# A minibinder against LptC, substitution by substitution

The starting design is a 65-residue minibinder that lays a helix across the strands of its target, the LPS export ABC transporter periplasmic protein LptC from Flavobacteriaceae.

Target sequence: MNRILLLLIIVSLCSCQNDEKDDGNLITADKIGPLTKTAKVFQLDSIFSADSVARKKTDYLYKQSSQIVVYNNNGNEKLILNPHIEFDSTSEIGNIQVKDSVYHTKKGLNINSTFKDITTNYKISRIENTLNAIVIFIDEINIYVTIDKAFIDGEAKYNTDIAIEPTQIPDNAKIKHFWIGWK

Starting design: PKLEDLKYLGKIKKGEKEFEFYKDKDGKIYAFLRESENSLRLLEGPFEDDSAMLIQFIYKNILRD

Co-folded model of the target and the binder:
């Protein structure tokens, strides 16, 4: 009785600790919550039936871009989706900005994470120096994040030709943008 | 927008391609491809300064393998 009860308690405790992370908001290499890499634009209203889904058009000088914005019930953005093929209802999703901290990776990475959370839990695939952002790739889960160059000092801050080393980024540097890039 | 009305911000290289970025008087950013010493081709814009859309453009066209 006591050994069987102990095993049941242990299994129940482990299950409870994992349920929040797996509870419809998990980010893996091929999904975020109910959205998978194979989902098509025309399916998004059904996939996000409990949310509000808006289709937006952004005009550029020579082309138009489409985005799909998923809002929670409070009217706040959860996800911003970019299809691989603009304005094609059969397109799959190529890029996702994560706007809501309820979404998290298996190791707990979310939009409120720091550089330390990244280095502690994941292998950084590469770091790219851009205009005003450091772009950090975590290819094992198909994400990339940005960190503001205000967190770094030295020549790399002002010259994109100079590589940024992980040691130049403070542990407490906050993620500014959180992206999923599906090929 | 005309290039003469824009302020140079910087560039990012990918292989032999060189992408140059310029800002107008309202703070909007435009991305150009350097085709030659005397030729720039406008690729995309306007972007809000420091916007998620600018980062997405850079990822898609420059950083993504």
């Amino acid at each position: 009785m006591n050994r069987i009860l102990l095993l049941l308690i242990i299994v129940s405790l482990c299950s409870c600790q994992n349920d929040e992370k797996d509870d419809g908001n998990l980010i893996t290499a091929d999904k975020i919550g109910p959205l998978t890499k194979t989902a098509k634009v025309f399916q998004l209203d059904s996939i996000f039936s409990a949310d509000s889904v808006a289709r937006k058009k952004t005009d550029y000088l020579y082309k138009q871009s489409s985005q799909i914005v998923v809002y929670n019930n409070n009217g706040n953005e959860k996800l911003i989706l970019n299809p691989h093929i603009e304005f094609d209802s059969t397109s799959e999703i190529g890029n996702i900005q994560v706007k809501d901290s309820v979404y998290h990776t298996k190791k707990g990475l979310n939009i409120n994470s720091t550089f330390k959370d990244i280095t502690t839990n994941y292998k950084i695939s590469r770091i790219e120096n851009t205009l005003n952002a450091i772009v950090i790739f975590i290819d094992e889960i198909n994400i990339y994040v940005t960190i503001d160059k205000a967190f770094i000092d030295g020549e790399a801050k002002y010259n994109t030709d100079i590589a940024i080393e992980p040691t130049q980024i403070p542990d407490n540097a906050k993620i500014k943008h959180f992206w999923i890039g599906w090929k | 927008p005309k290039l003469e009305d824009l302020k140079y911000l910087g560039k990012i290289k990918k292989g032999e391609k060189e992408f140059e970025f310029y800002k107008d008087k309202d703070g909007k950013i435009y991305a150009f491809l350097r085709e030659s010493e005397n030729s720039l081709r406008l690729l995309e814009g306007p972007f809000e300064d420091d916007s998620a859309m600018l980062i997405q453009f850079i990822y898609k066209n420059i950083l993504r393998d």

All structures and outcomes here are computed predictions, and real binding may differ.

Along the binder's helix, Ala52, Ile55, Gln56, Tyr59 and Leu63 face a target surface that includes Asn82, Val135, Phe137, Tyr144, Thr146 and Trp179. The binder's first two strands meet the target loop carrying Thr130 and Leu131, while its fourth strand and the following loop lie along target residues Tyr60 to Lys63. Each trial is made on, and compared with, the best design so far, called the reference.

## The helix and its flanks

The first trial, L54P, replaces a leucine in the binder's helix that has no steady contact with the target. From what the model says, L54P likely diminishes binding severely. The variant cannot be placed on the target with confidence. Proline lacks a backbone amide hydrogen and probably distorts the helix, so even a residue outside the interface can matter to it.

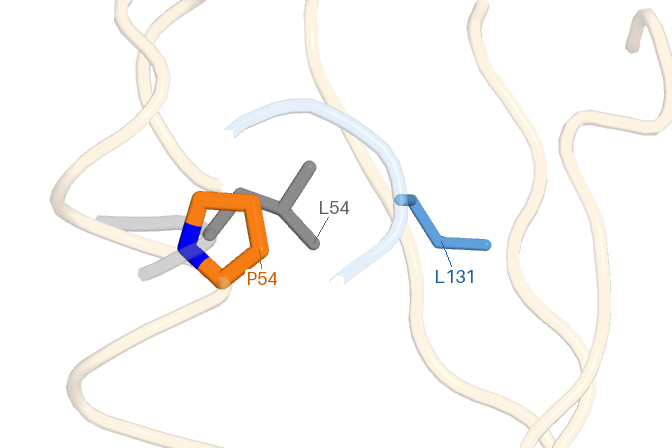
L54P near target Leu131, with the old side chain in gray, the new one in orange and the target in blue. Here and below, any dashes link polar atoms that lie close in one sampled model; only those that persist from model to model count as bonds in the text.

The next trial pairs I55F with Y59W. On the helix, Ile55 rests against target Thr146, and Tyr59 against target Phe137 and Tyr144. The variant is expected to bind less tightly than the reference. No reliable pose emerges. The larger rings may crowd the interface, but neither can be blamed separately.

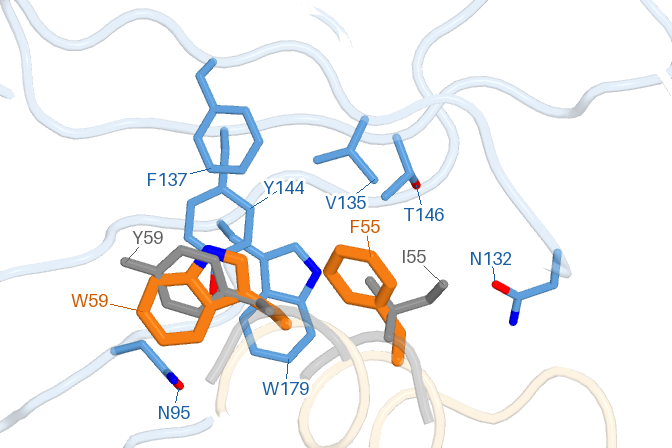
Y59W and I55F with target residues including Phe137, Tyr144, Thr146 and Trp179.

A52G and M53D alter the start of the helix, where Ala52 touches target Trp179 and Met53 lies against target Tyr60. The prediction for this variant is that it binds better, and it becomes the reference. Gly52 only grazes the target, while Asp53 hydrogen-bonds to target Gln67. Binder Ile55 also reaches target Trp179, and binder Asp65 loses its salt bridge to target Arg126. The new hydrogen bond or the shifted packing may help, though the trial isolates neither substitution.

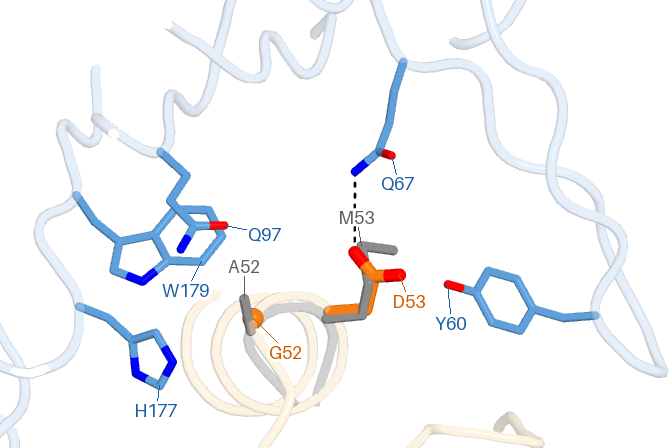
M53D and A52G with target Tyr60, Gln67, Gln97, His177 and Trp179.

Y59M replaces the helix tyrosine, which in this reference touches target Asn95, Phe137 and Tyr144. With this substitution, predicted affinity decreases. Met59 keeps Phe137 and picks up target Val135 but leaves Asn95 and Tyr144, and binder Gln56 loses its hydrogen bond to target Asn82. A flexible chain probably covers this aromatic patch less well than the tyrosine ring.

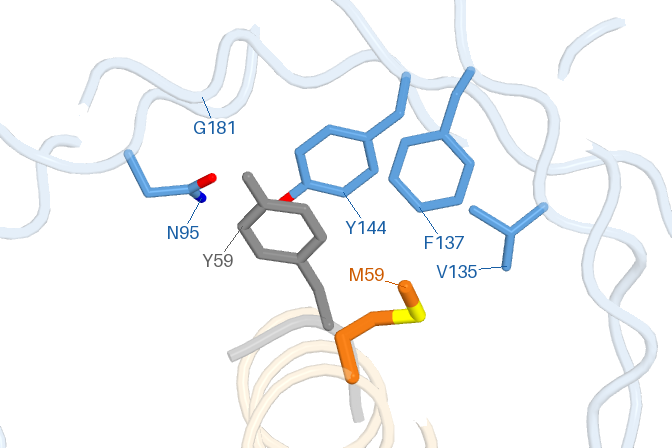
Y59M with target Asn95, Val135, Phe137 and Tyr144.

L63F and R64K sit at the far end of the helix. Leu63 nestles against target Glu128, Val135 and Phe137 and hydrogen-bonds through its backbone to target Arg126, which binder Arg64 only brushes. When the pair is introduced into the reference, modelled binding declines. Phe63 keeps the leucine's contacts and adds target Thr130, Lys64 stays peripheral, and binder Asp65 regains its salt bridge. These contacts do not explain the decline.

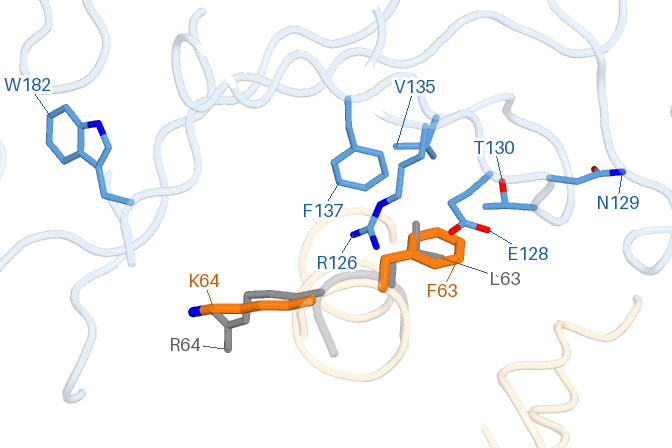
L63F and R64K with target residues including Arg126, Glu128, Thr130, Val135 and Phe137.

## The fourth strand, the connecting loop and the helix face

L42I changes a fourth-strand leucine that lies against target Leu61 and Tyr62, and P46L changes a loop proline that skims target Tyr60. According to the model, the pair likely has little effect on binding, and the reference stays. Ile42 keeps the same partners, and Leu46 settles on Tyr60 and Leu61. Binder Glu44 trades its salt bridge with target Lys63 for hydrogen bonds to the target backbone. This edge seems tolerant, or else gains and losses cancel.

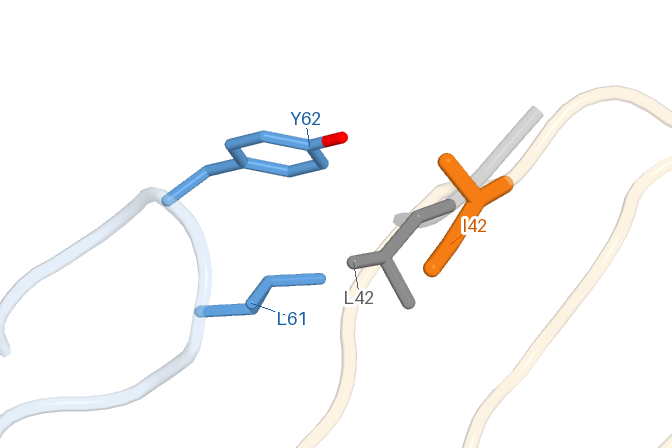
L42I with target Leu61 and Tyr62.

Y59D puts a carboxylate in place of the helix ring that touches target Asn95, Phe137 and Tyr144. The variant is predicted to bind far less tightly than the reference. The model finds no convincing placement for it. Aspartate is short and costly to strip of water, so it probably both removes the packing and brings a charge against a largely nonpolar surface.

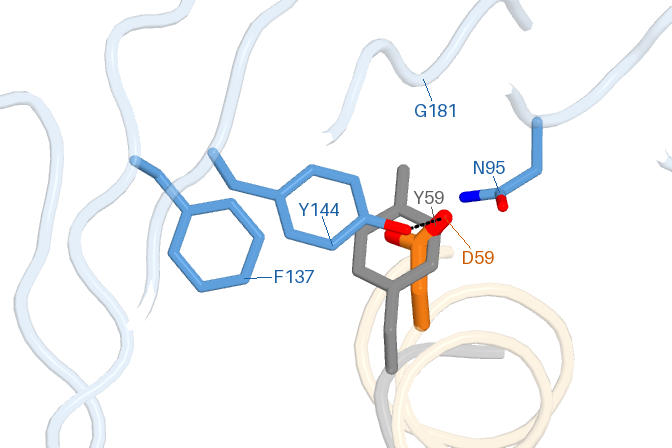
Y59D with target Asn95, Phe137, Tyr144 and Gly181.

Y30S and E44Y change the third and fourth strands. Tyr30 has no lasting target contact, whereas Glu44 lies against target Tyr60 and forms a salt bridge with target Lys63. The computed verdict is that this variant binds worse. Ser30 stays clear of the target, and Tyr44 touches both of the glutamate's partners without the charge pairing. That loss may contribute, but so may removing a large side chain from the binder's own fold.

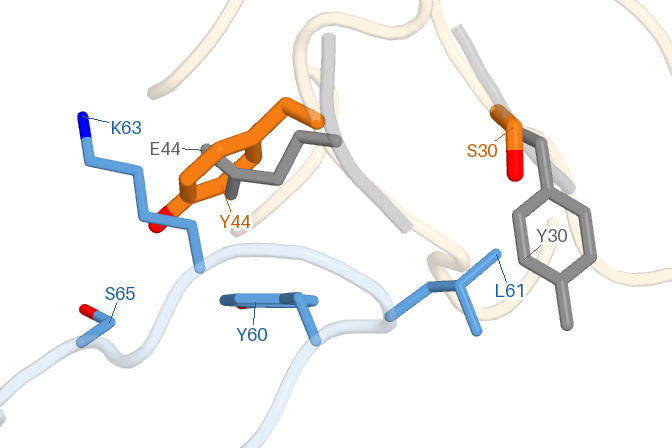
E44Y and Y30S with target Tyr60, Leu61, Lys63 and Ser65.

F21H comes together with D50N. Phe21, on the second strand, rests on target Leu131, while Asp50, in the loop before the helix, pairs with target Lys176 close to the like charge of target Asp148. With both substitutions, affinity is expected to fall sharply. There is no dependable pose to inspect. A more polar ring beside Leu131 and a lost salt bridge are both plausible causes.

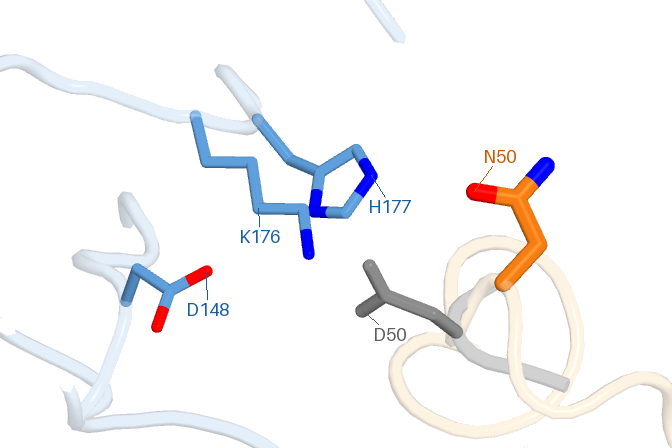
D50N with target Asp148, Lys176 and His177.

D50G, made alone, removes the same aspartate from its place near target Lys176 and Asp148. When it enters the reference, predicted binding declines. Gly50 makes only glancing contact with target Asn132, Lys176 and His177. Elsewhere in the binder, Glu44 loses its salt bridge and Asp65 regains its own. The attraction to Lys176 may outweigh the repulsion from Asp148, although glycine could also loosen the loop.

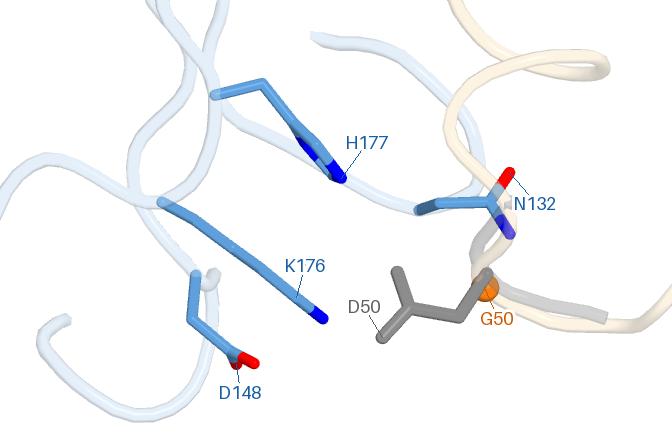
D50G with target Asn132, Asp148, Lys176 and His177.

The following trial combines G45Q and Y59I. Loop residue Gly45 shares a backbone hydrogen bond with target Leu61, and Tyr59 covers target Asn95, Phe137 and Tyr144. From what the model says, the pair likely diminishes binding. Gln45 leans on target Tyr60 without the backbone bond, and Ile59 touches target Val135, Tyr144 and Trp179. Binder Glu44 and Phe47 both leave Tyr60. The disturbed loop, the missing ring or both could be responsible.

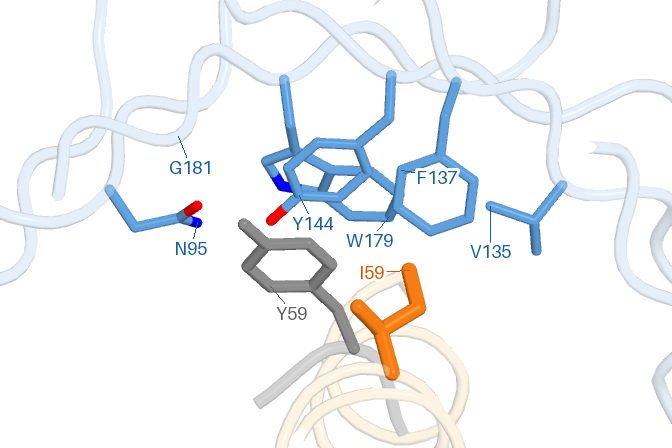
Y59I with target Asn95, Val135, Phe137, Tyr144 and Trp179.

## Around the target's Leu131 loop

F21W and L63W introduce tryptophan at two sites. Phe21 touches target Leu131, and Leu63 sits on target Glu128, Val135 and Phe137. In the model, this variant should bind less tightly than the reference. Trp21 keeps Leu131, while Trp63 adds target Thr130 but loses the backbone hydrogen bond to target Arg126. Binder Asp53 also loses its bond to target Gln67, which suggests that the added bulk shifts the helix.

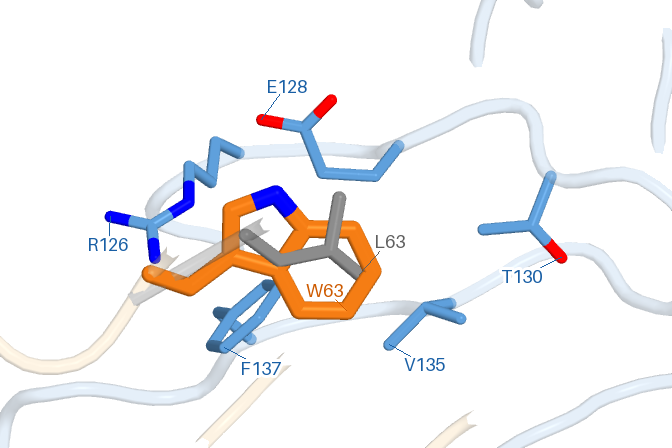
L63W with target Arg126, Glu128, Thr130, Val135 and Phe137.

I12L changes a first-strand residue that touches target Thr130, and G52A restores alanine where the helix glycine only grazes target Gln97, His177 and Trp179. Here the prediction is that the variant binds better, and both substitutions are carried forward. Leu12 reaches target Thr160 as well as Thr130, and Ala52 again rests on Trp179, although binder Asp53 loses its bond to target Gln67. Better packing at either site could account for the gain, as could alanine's greater preference for helices.

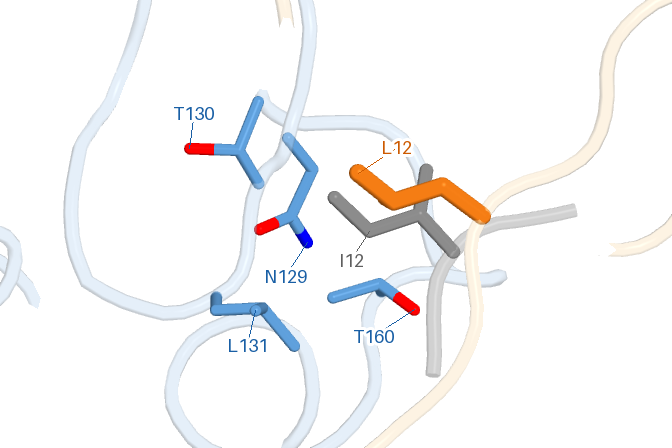
I12L with target Asn129, Thr130, Leu131 and Thr160.

G10A adds a methyl group on the first strand, where glycine scarcely reaches target Leu131. With this substitution, predicted affinity increases, and the variant becomes the reference. Ala10 presses against Leu131, as binder Leu12 and Ile29 now do too, and binder Ile58 meets target Thr130. The methyl probably fills a small gap and helps a hydrophobic cluster close around the target's leucine.

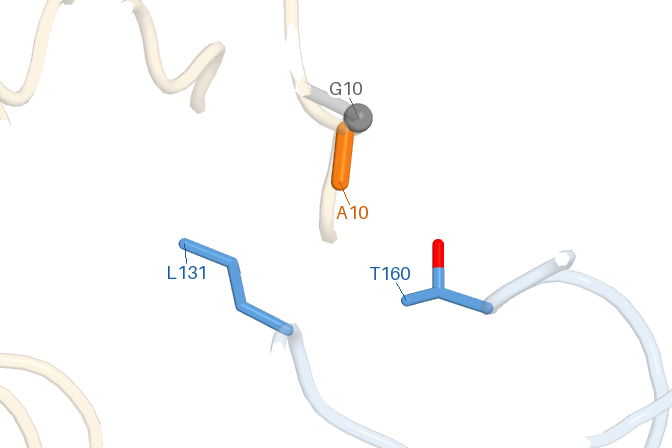
G10A with target Leu131 and Thr160.

## The helix on the target's sheet

E44M is paired with L63Y. Glu44 touches target Tyr60 and forms the salt bridge with target Lys63, while the binder's Leu63 lies on target Glu128, Val135 and Phe137. When these substitutions enter the reference, modelled binding declines steeply. Met44 keeps its neighbours but cannot pair charges, and Tyr63 exchanges Val135 for target Thr130. Binder Ile55 and Gln56 lose contact with target Thr146 and Trp179, respectively. The helix may be partly unseated, though the share of each substitution is unknown.

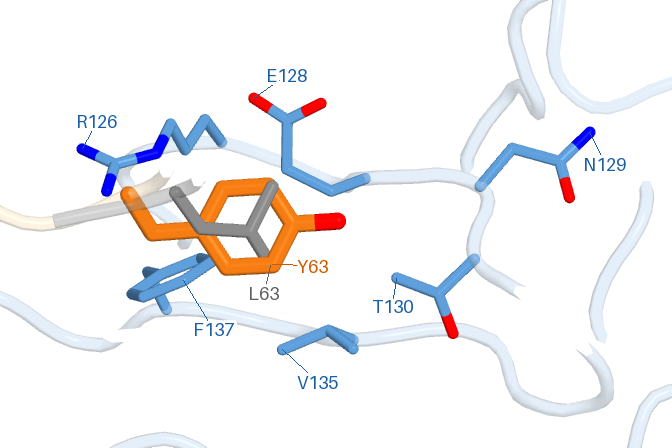
L63Y with target Arg126, Glu128, Thr130, Val135 and Phe137.

L63K places a positive charge where leucine meets target Glu128, Val135 and Phe137. The variant is expected to bind far less tightly than the reference. The new lysine forms a salt bridge with Glu128 but gives up Val135, Phe137 and the backbone bond to target Arg126. Binder Ala10 and Leu12 also come away from target Leu131. A charge pair that must compete with water apparently cannot repay the lost nonpolar packing.

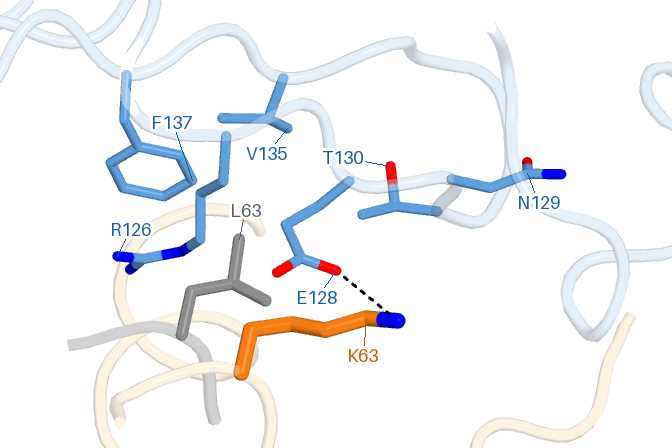
L63K with target Arg126, Glu128, Val135 and Phe137.

L63F now appears alone, replacing the same leucine on target Glu128, Val135 and Phe137. The computed result is that it binds worse. Phe63 keeps the leucine's contacts and adds target Thr130, while binder Leu12 loses Thr130 and binder Glu44 loses its salt bridge. The ring probably fits less comfortably than leucine, which would also account for the earlier result with R64K. Touching more of the target need not mean fitting it better.

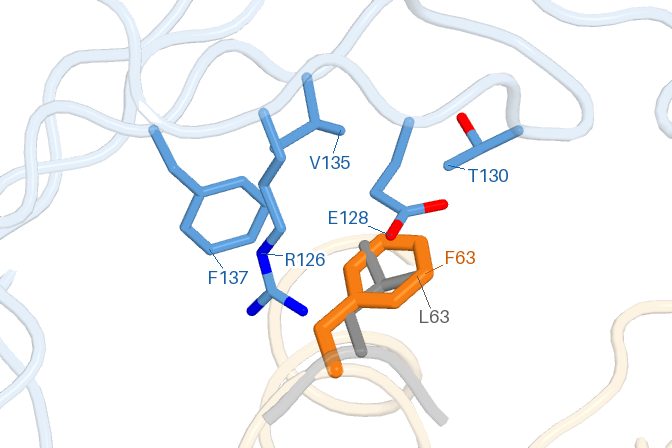
L63F with target Arg126, Glu128, Thr130, Val135 and Phe137.

L9V and Q56L change the first strand and the middle of the helix. Leu9 only brushes target Leu131, while Gln56 hydrogen-bonds to target Asn82 and touches target Trp179. From what the model says, the pair likely enhances binding, and it is kept. Val9 sits against Leu131, and Leu56 contacts target Asn82, Asn95 and Trp179. Binder Glu44 swaps its salt bridge for hydrogen bonds to the target backbone from Leu61 to Lys63. Improved nonpolar packing may outweigh the glutamine's lost hydrogen bond, but neither substitution can take the credit alone.

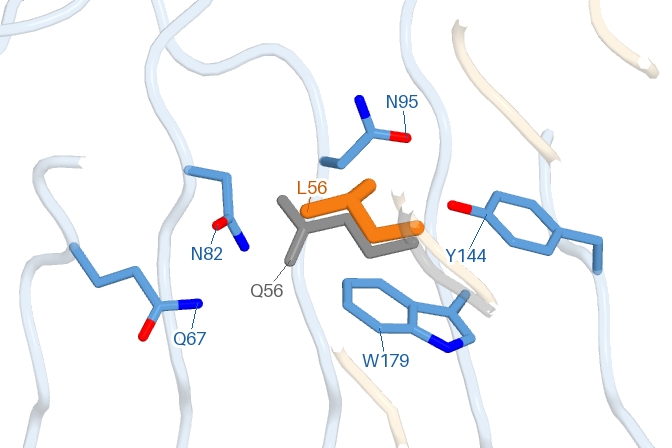
Q56L with target Gln67, Asn82, Asn95, Tyr144 and Trp179.

## The interface as a whole

The best design carries L9V, G10A, I12L, M53D and Q56L. It is predicted to bind far better than the start, and its interface is modelled with confidence.

Final design: PKLEDLKYVAKLKKGEKEFEFYKDKDGKIYAFLRESENSLRLLEGPFEDDSADLILFIYKNILRD

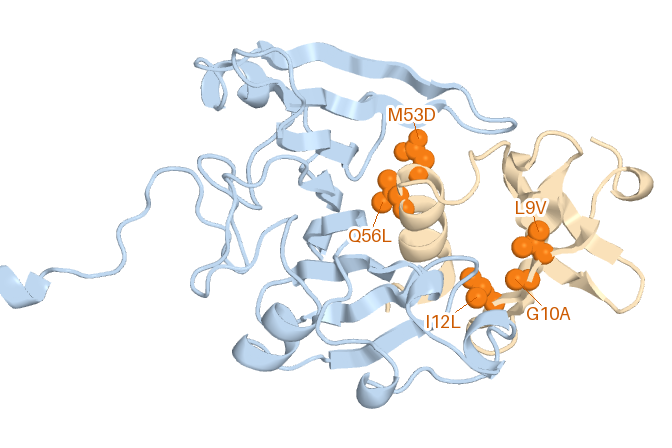
The whole final complex, with the target in pale blue, the binder in pale orange and the side chains that differ from the start as orange spheres.

The predictions favor an unbroken helix with a largely nonpolar face of the proper size. The clearest preferences are for tyrosine at binder position 59, against target Phe137 and Tyr144, and leucine at 63, against target Val135 and Phe137. Binder Ile55 and Leu56 cover target Trp179, and binder Asp53 hydrogen-bonds to target Tyr60 and Gln67, though the evidence for these choices comes from paired substitutions.

Around target Leu131, they favor a snug hydrophobic cluster, with binder Ala10 joined by Val9, Leu12 and Phe21. Along the target's Tyr60 loop, the best design keeps Glu44 and Gly45 for hydrogen bonds to the backbone, while the salt bridge to target Lys63 appears dispensable. An acidic side chain is favored at binder position 50, facing target Lys176.

The predictions argue against proline within the helix, against charge at binder positions 59 and 63, against trading the ring at 59 for an aliphatic chain, and against aromatic bulk at 63.